A binder for this site on the GTP-dependent dephospho-CoA kinase of a Candidatus Bathyarchaeota archaeon has to meet two kinds of chemistry. Arginines and lysines present positive charges on long, flexible side chains, while aromatic rings, a proline and a methionine offer nonpolar surface beside polar backbone groups.

Target sequence: MKIIYAITPELRKTLKTPFGILLCGTFPESMKKFATIVEERKPPKIVTVGDTVTRNLHRHGISPQLSITDNRSMRKPIRPTIYPVDKIVKVKNPQGTITEEAAKAVHEAILKSEKVQIRVDGEEDLLTIIAVLNSPEKTLVVYGQPYEGMVVVEVTAEKKAEASRILEAMKVRKPK

The starting design is a 64-residue minibinder that meets the site with two helices: NLEQARRIFLFSLEETMIAAADYRRSGSPEDRRRYEWARRQFFAALRELLEAIFGPELVNRLLQ

Backbone model:
Amino acid sequence: MKIIYAITPELRKTLKTPFGILLCGTFPESMKKFATIVEERKPPKIVTVGDTVTRNLHRHGISPQLSITDNRSMRKPIRPTIYPVDKIVKVKNPQGTITEEAAKAVHEAILKSEKVQIRVDGEEDLLTIIAVLNSPEKTLVVYGQPYEGMVVVEVTAEKKAEASRILEAMKVRKPK
Amino acid sequence: NLEQARRIFLFSLEETMIAAADYRRSGSPEDRRRYEWARRQFFAALRELLEAIFGPELVNRLLQ
């Protein structure tokens, strides 16, 4: 296991701001807004990060091409949900870090047309940054904002540049 | 549709019951937040189900 990025206290404060558009409200409210966005923007791919947003999309008939989950909801293990995917990949990604294996798994899954679920042993939230950096433009990367709703990041050149700057600031000088 | 609304409702009921039991055992502020959030999802899912059965106009009139 090789850690290549680690969050700093300064970056943690910056990353508390939603990385995209916050869709506030209950799940029916935020999913209605999300469905409108999908209809309007017709994204080439949808990527979910987190168990709740993945479940909510599937239950509303939207099947993401890539789902990144850790089988936990709010610090508690949850009952595994079986999604219709072509491949399941398991990676280790300790809290506050991005490992080489996790970053590679996200990158490879985005490049393929098959539907992939990445199951993370650890914490998956920072992999949102990798998903934004590596996804084709117009891709929607979706993650949950606890107790508020969901955040939708449309991948643009500007968001990729922002993601790249964040990762550069997170670089581990001597990878483990 | 009705079947989708029914499944979401039943899931939210189960989640709320689990969260309520967790909060009852721990009394912790975090478990209270989880329970309160789950309750909000439950009532939203219930409203969606009622609207699927009776139509939004009738439900709006009865719940104002």
């Amino acid at each position: 296991m090789k850690i290549i990025y680690a969050i700093t206290p300064e970056l943690r404060k910056t990353l508390k701001t939603p990385f995209g558009i916050l869709l506030c409200g209950t799940f029916p409210e935020s999913m209605k807004k999300f469905a409108t966005i999908v209809e309007e923007r017709k994204p080439p791919k949808i990527v979910t990060v987190g168990d709740t947003v993945t479940r909510n999309l599937h239950r509303h008939g939207i099947s993401p091409q890539l789902s990144i989950t850790d089988n936990r909801s709010m610090r508690k293990p949850i009952r595994p949900t079986i999604y219709p995917v072509d491949k399941i990949v398991k990676v280790k990604n300790p809290q506050g870090t991005i490992t080489e294996e996790a970053a590679k798994a996200v990158h490879e899954a985005i490049l393929k047309s098959e539907k992939v679920q990445i199951r993370v042993d650890g914490e998956e939230d920072l992999l949102t940054i990798i998903a934004v950096l590596n996804s084709p433009e117009k891709t929607l990367v979706v993650y949950g904002q606890p107790y508020e709703g969901m955040v939708v990041v449309e991948v643009t050149a500007e968001k990729k540049a922002e993601a790249s700057r964040i990762l550069e600031a997170m670089k581990v000088r001597k990878p483990k | 549709n009705l079947e989708q609304a029914r499944r979401i409702f039943l899931f939210s009921l189960e989640e709320t019951m689990i969260a309520a039991a967790d909060y009852r055992r721990s009394g912790s502020p975090e478990d209270r937040r989880r329970y309160e959030w789950a309750r909000r999802q439950f009532f939203a899912a219930l409203r969606e189900l009622l609207e699927a059965i009776f139509g939004p106009e009738l439900v709006n009139r009865l719940l104002q």

The structures and binding effects described here come from a predictive model, so treat them as plausible estimates rather than measurements. Each step makes one mutation in the template, the best binder design so far.

## Step 1: E15D

E15D is strongly favored by the calculation. In the binder's first helix, E15 has no stable partner, whereas D15 forms a salt bridge with target R59. Nearby, binder Q4 moves its hydrogen bond from the backbone of target R59 to that of H60, and both Q4 and binder I8 settle against H60. Binder F11 loses touch with target R55.

Aspartate is one methylene shorter than glutamate, which may hold the charge where it better suits the seating of this helix. D15 enters the template.

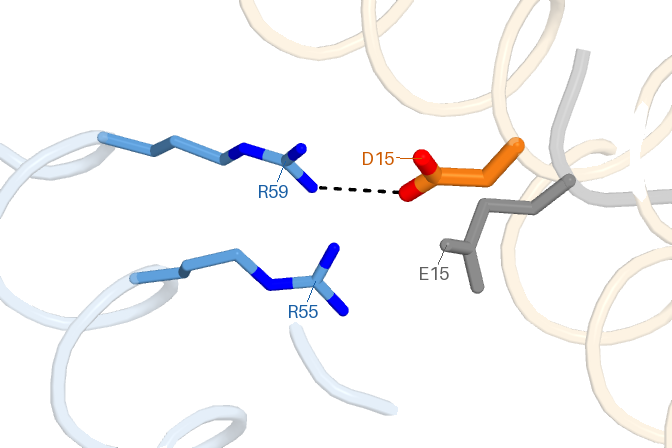
E15D beside target R55 and R59, with the old side chain gray, the new one orange and target residues blue. These views use one predicted model apiece and draw its polar contacts as dashes; the text goes by what most predictions agree on, which may be fewer bonds.

## Step 2: Q41Y

Q41Y gives a much poorer predicted binder. Q41, in the second helix, rests against target T26 and F27 and hydrogen-bonds to the F27 backbone. The tyrosine variant cannot be placed reliably, so its contacts are unknown. A rigid ring is plausibly too bulky this close to the target's main chain. The template keeps Q41.

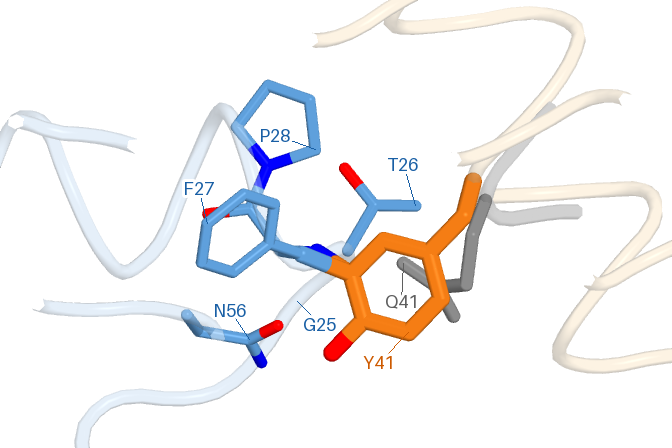
Q41Y with target G25, T26, F27, P28 and N56.

## Step 3: R34K

R34K is expected to reduce affinity. From the second helix, R34 hydrogen-bonds to the backbone of target M74 and lies against M74 and K76, despite sharing the latter's positive charge. Lysine exchanges these contacts for one with target Y147. It may be a poor trade to keep a charge near a basic loop while giving up contact with that loop. R34 stays.

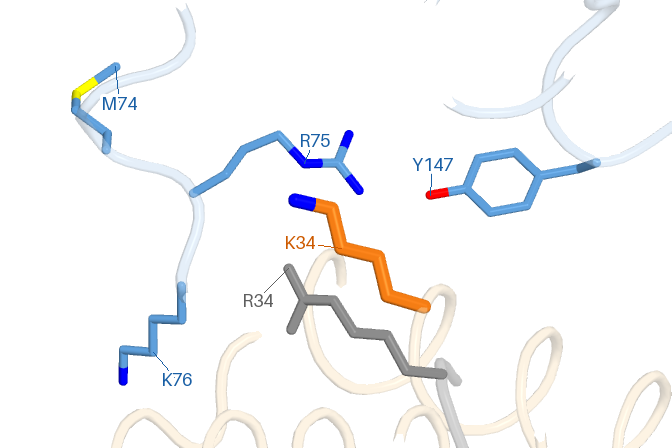
R34K with target M74, R75, K76 and Y147.

## Step 4: F11Y

F11Y leaves predicted affinity about the same. Either ring at this first-helix position leans on target R59, and the added hydroxyl finds no partner. The template retains F11.

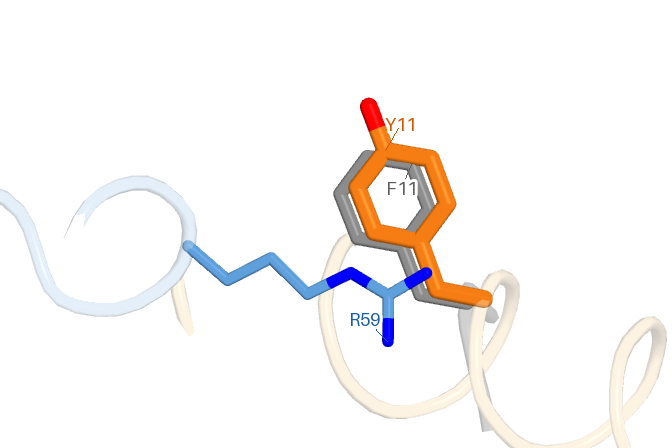
F11Y next to target R59.

## Step 5: R33N

The calculation is essentially indifferent to R33N. Like arginine, asparagine touches target Y147 from the second helix, suggesting that this contact needs neither length nor positive charge. The mutation is not carried forward.

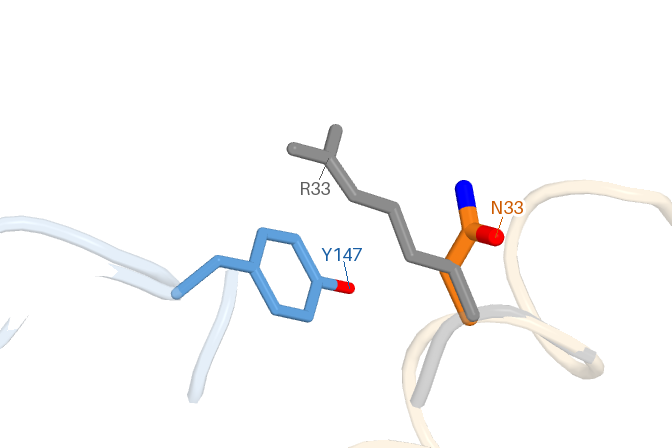
R33N next to target Y147.

## Step 6: Q4T

Q4T yields a comparable predicted binder. Near the start of the first helix, Q4 contacts target H60 and hydrogen-bonds to its backbone, while the shorter threonine only grazes target R59. The hydrogen bond apparently adds little, perhaps because water can satisfy the same groups. Q4 remains.

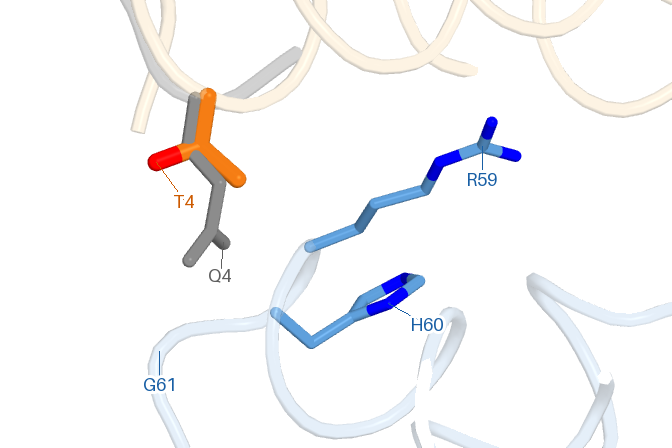
Q4T with target R59, H60 and G61.

## Step 7: E48Q

E48Q has little effect on this template's predicted affinity. E48, in the second helix, touches target P28 and forms a salt bridge with target K32. Glutamine keeps the proline contact and replaces the salt bridge with a hydrogen bond to the P28 backbone. The exchange seems roughly even here, and the template is unchanged.

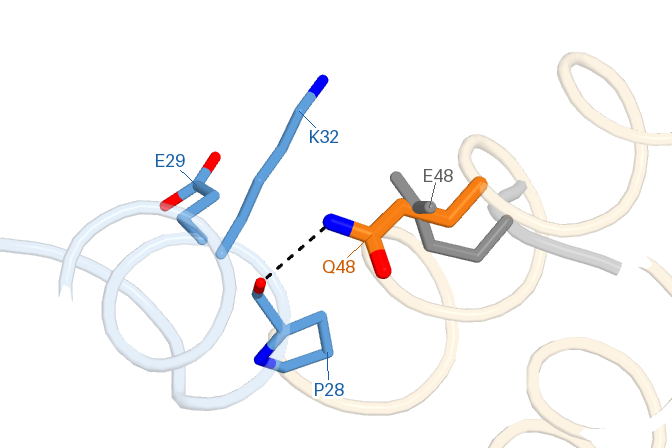
E48Q with target P28, E29 and K32.

## Step 8: W37V

W37V is heavily disfavored by the calculation. The broad indole of W37 extends from the second helix across target F27, M74 and Y147. With valine, the model finds no dependable bound arrangement. A small branched side chain probably cannot span this nonpolar patch, so being hydrophobic is not enough. W37 is kept.

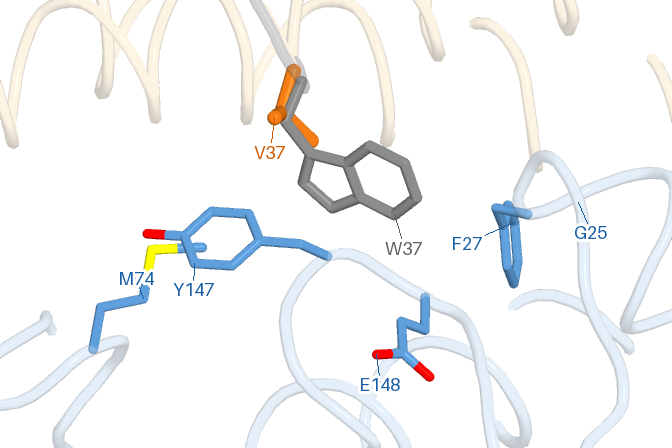
W37V among target G25, F27, M74, Y147 and E148.

## Step 9: Q41R

Q41R is expected to reduce affinity sharply. Glutamine fits against target T26 and F27 and bonds to the F27 backbone, but the arginine variant's placement is too uncertain to interpret. Arginine and tyrosine can both donate hydrogen bonds, so their shared outcome suggests a limit on size. The template again keeps Q41.

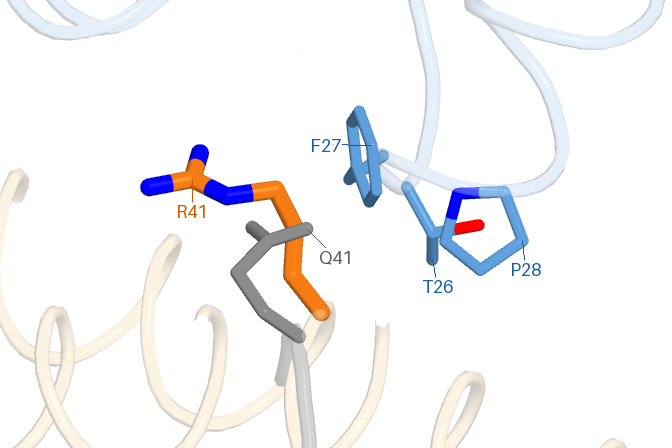
Q41R with target T26, F27 and P28.

## Step 10: F11L

F11L is neither favored nor disfavored by the calculation. Leucine takes over the ring's contact with target R59, although binder Q4 loses its hydrogen bond to target H60. Together with F11Y, this suggests that an aliphatic surface serves as well as an aromatic one against this arginine. F11 stays.

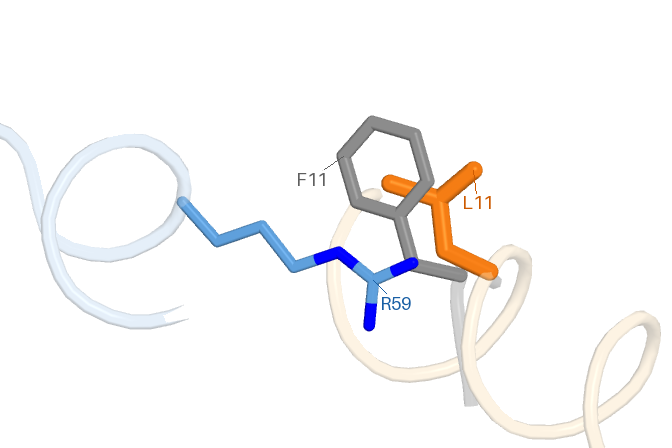
F11L beside target R59.

## Step 11: R33V

With R33V, predicted binding is about unchanged. Valine meets target Y147 just as arginine and asparagine do. Since charged, polar and nonpolar side chains fare alike, the position appears permissive. R33 remains in the template.

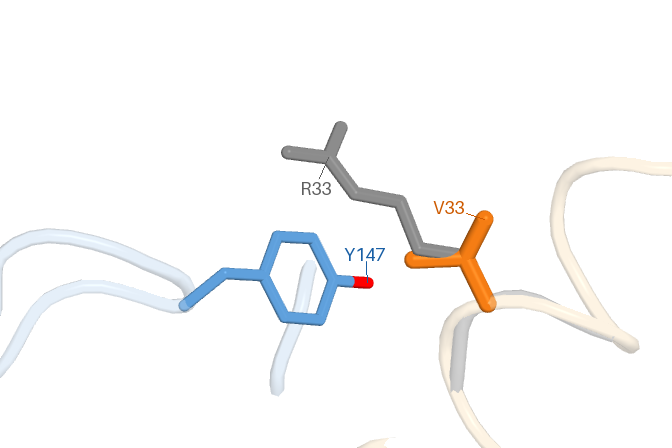
R33V beside target Y147.

## Step 12: Q4H

Q4H makes no clear difference to expected affinity. Histidine preserves glutamine's contact with target H60 but lacks its backbone hydrogen bond. As with threonine, that bond looks dispensable. The template keeps Q4.

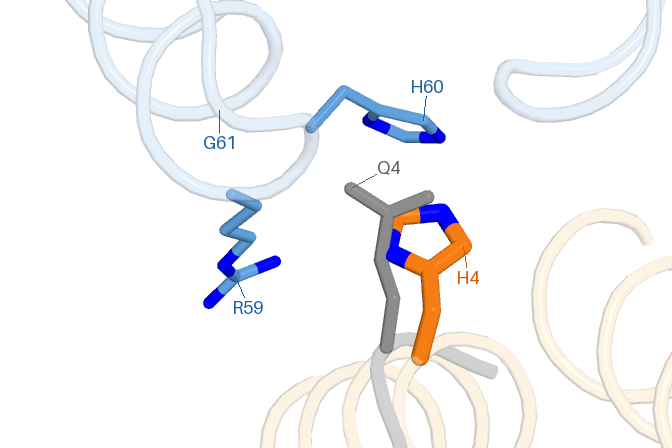
Q4H with target R59, H60 and G61.

## Step 13: I8L

I8L produces a far poorer predicted binder. In the first helix, I8 nestles against target R59 and H60, whereas leucine merely brushes R59. Other contacts slip too: binder Q4 no longer rests against H60, and binder R34 loses its hydrogen bond to target M74.

These side chains are isomers, so shape is the likely cause. Isoleucine branches closer to the backbone and may fill a space that helps seat both helices. I8 is retained.

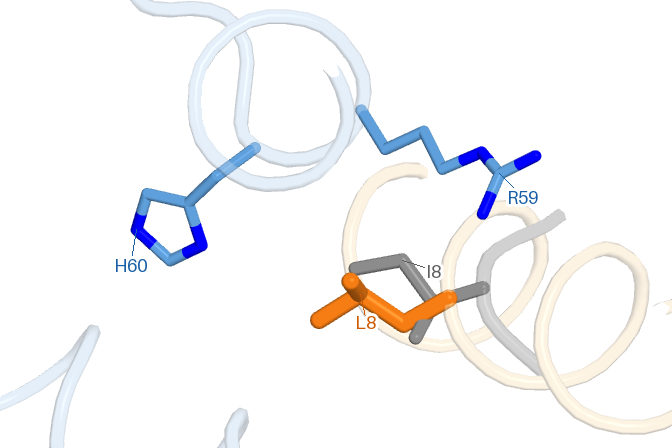
I8L with target R59 and H60.

## Step 14: Q41N

Q41N is expected to enhance affinity. Asparagine preserves glutamine's contacts with target T26 and F27, including the backbone hydrogen bond. Binder W37 now also reaches T26, while binder E48 leaves target P28.

The shorter amide may let the second helix sit more snugly, which would fit the large losses with tyrosine and arginine. N41 joins D15 in the template.

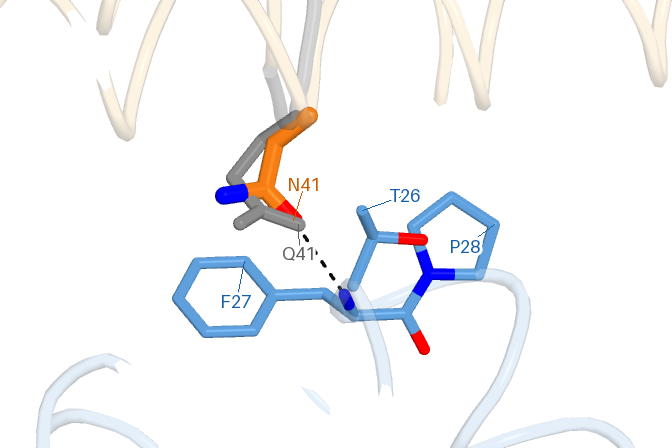
Q41N with target T26, F27 and P28.

## Step 15: E48Q

E48Q, made on the template containing N41, gives a better predicted binder. Here E48 offers only its salt bridge to target K32. Glutamine gives that up, regains contact with target P28 and hydrogen-bonds to its backbone. Binder N41 also comes to touch P28.

An amide can donate a hydrogen bond to a backbone carbonyl, which a carboxylate cannot. The same mutation may be neutral in step 7 because glutamate already touches P28 there, leaving less to gain. A mutation can therefore be worth revisiting once its surroundings change. Q48 enters the template.

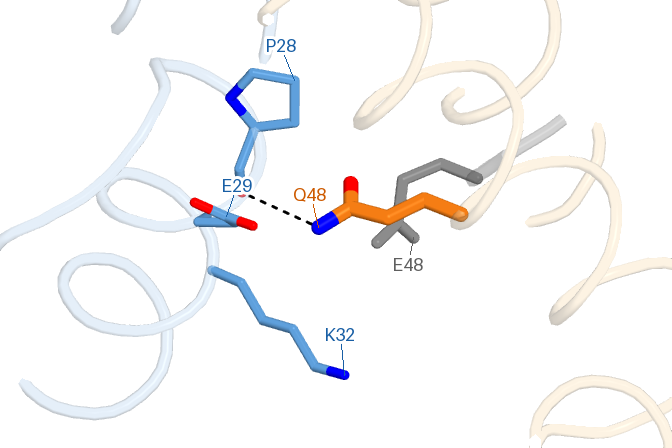
E48Q beside target P28, E29 and K32.

## Step 16: D15E

D15E is disfavored by the calculation. D15 pairs with target R59, and the restored glutamate forms salt bridges with both R55 and R59, so the contacts at this position do not explain the loss. Binder N41 does lose its contact with target P28, hinting that the longer acid shifts the binder's seating. D15 stays.

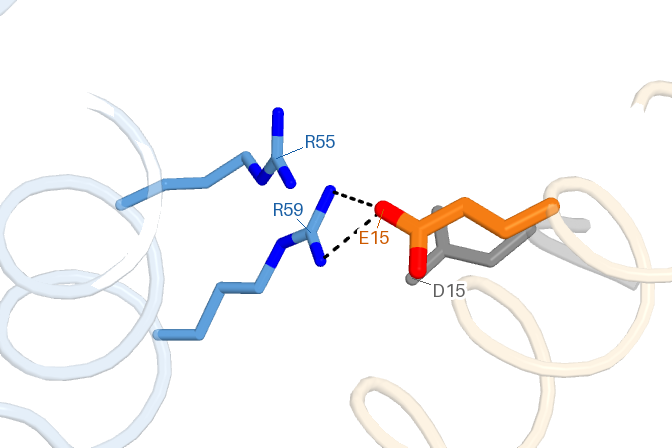
D15E with target R55 and R59.

## Step 17: R34L

R34L is about as good a predicted binder as the template. Arginine bonds to the backbone of target M74 and lies against the like-charged K76. Leucine loses the hydrogen bond but contacts target M74, K76 and Y147, while binder A44 gains contact with target E29. Added nonpolar contact and relief from repulsion may offset the lost bond, whereas lysine in step 3 loses it and keeps the charge. R34 is retained.

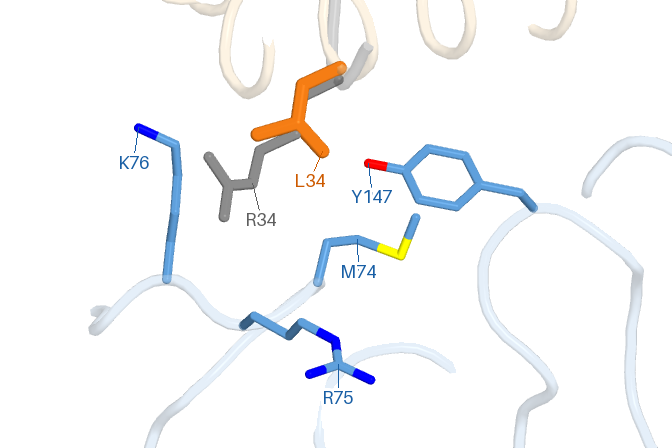
R34L with target M74, R75, K76 and Y147.

## The resulting design

The best design overall carries E15D, Q41N and E48Q. It is a far better predicted binder than the start, and its interface is modelled with confidence.

Final sequence: NLEQARRIFLFSLEDTMIAAADYRRSGSPEDRRRYEWARRNFFAALRQLLEAIFGPELVNRLLQ

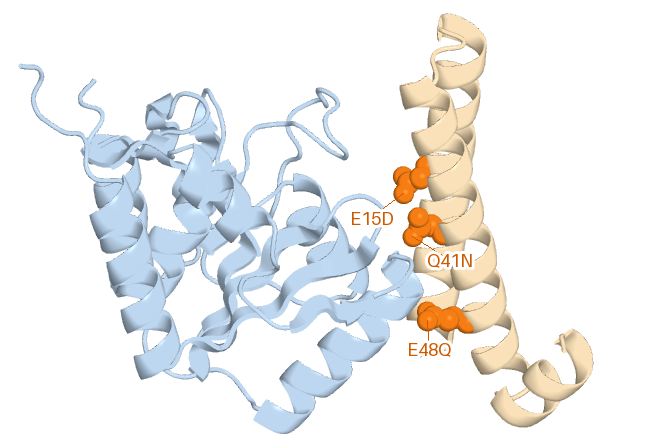
The final complex, with the target pale blue, the binder pale orange and the side chains changed by E15D, Q41N and E48Q as orange spheres.

## What this target wants

On the binder's first helix, the predictions favor isoleucine at position 8, fitted against target R59 and H60, and the short acid aspartate at 15, paired with R59. On the second, they favor a broad aromatic at 37 over target F27, M74 and Y147, and a short amide at 41 for the F27 backbone. With N41 present, they prefer glutamine at 48 for target P28. Binder D22 and D31 also form modelled salt bridges with target K76, though no mutation tests their value.

Binder positions 4, 11 and 33 accept the replacements tried without predicted gain, and position 34 accepts arginine or leucine. The calculation argues most strongly against bulky residues at 41, shrinking W37 to valine and placing leucine at 8, and it also disfavors lysine at 34 and glutamate at 15. At the sensitive positions, side-chain length and shape appear to matter even when charge or hydrophobicity is preserved.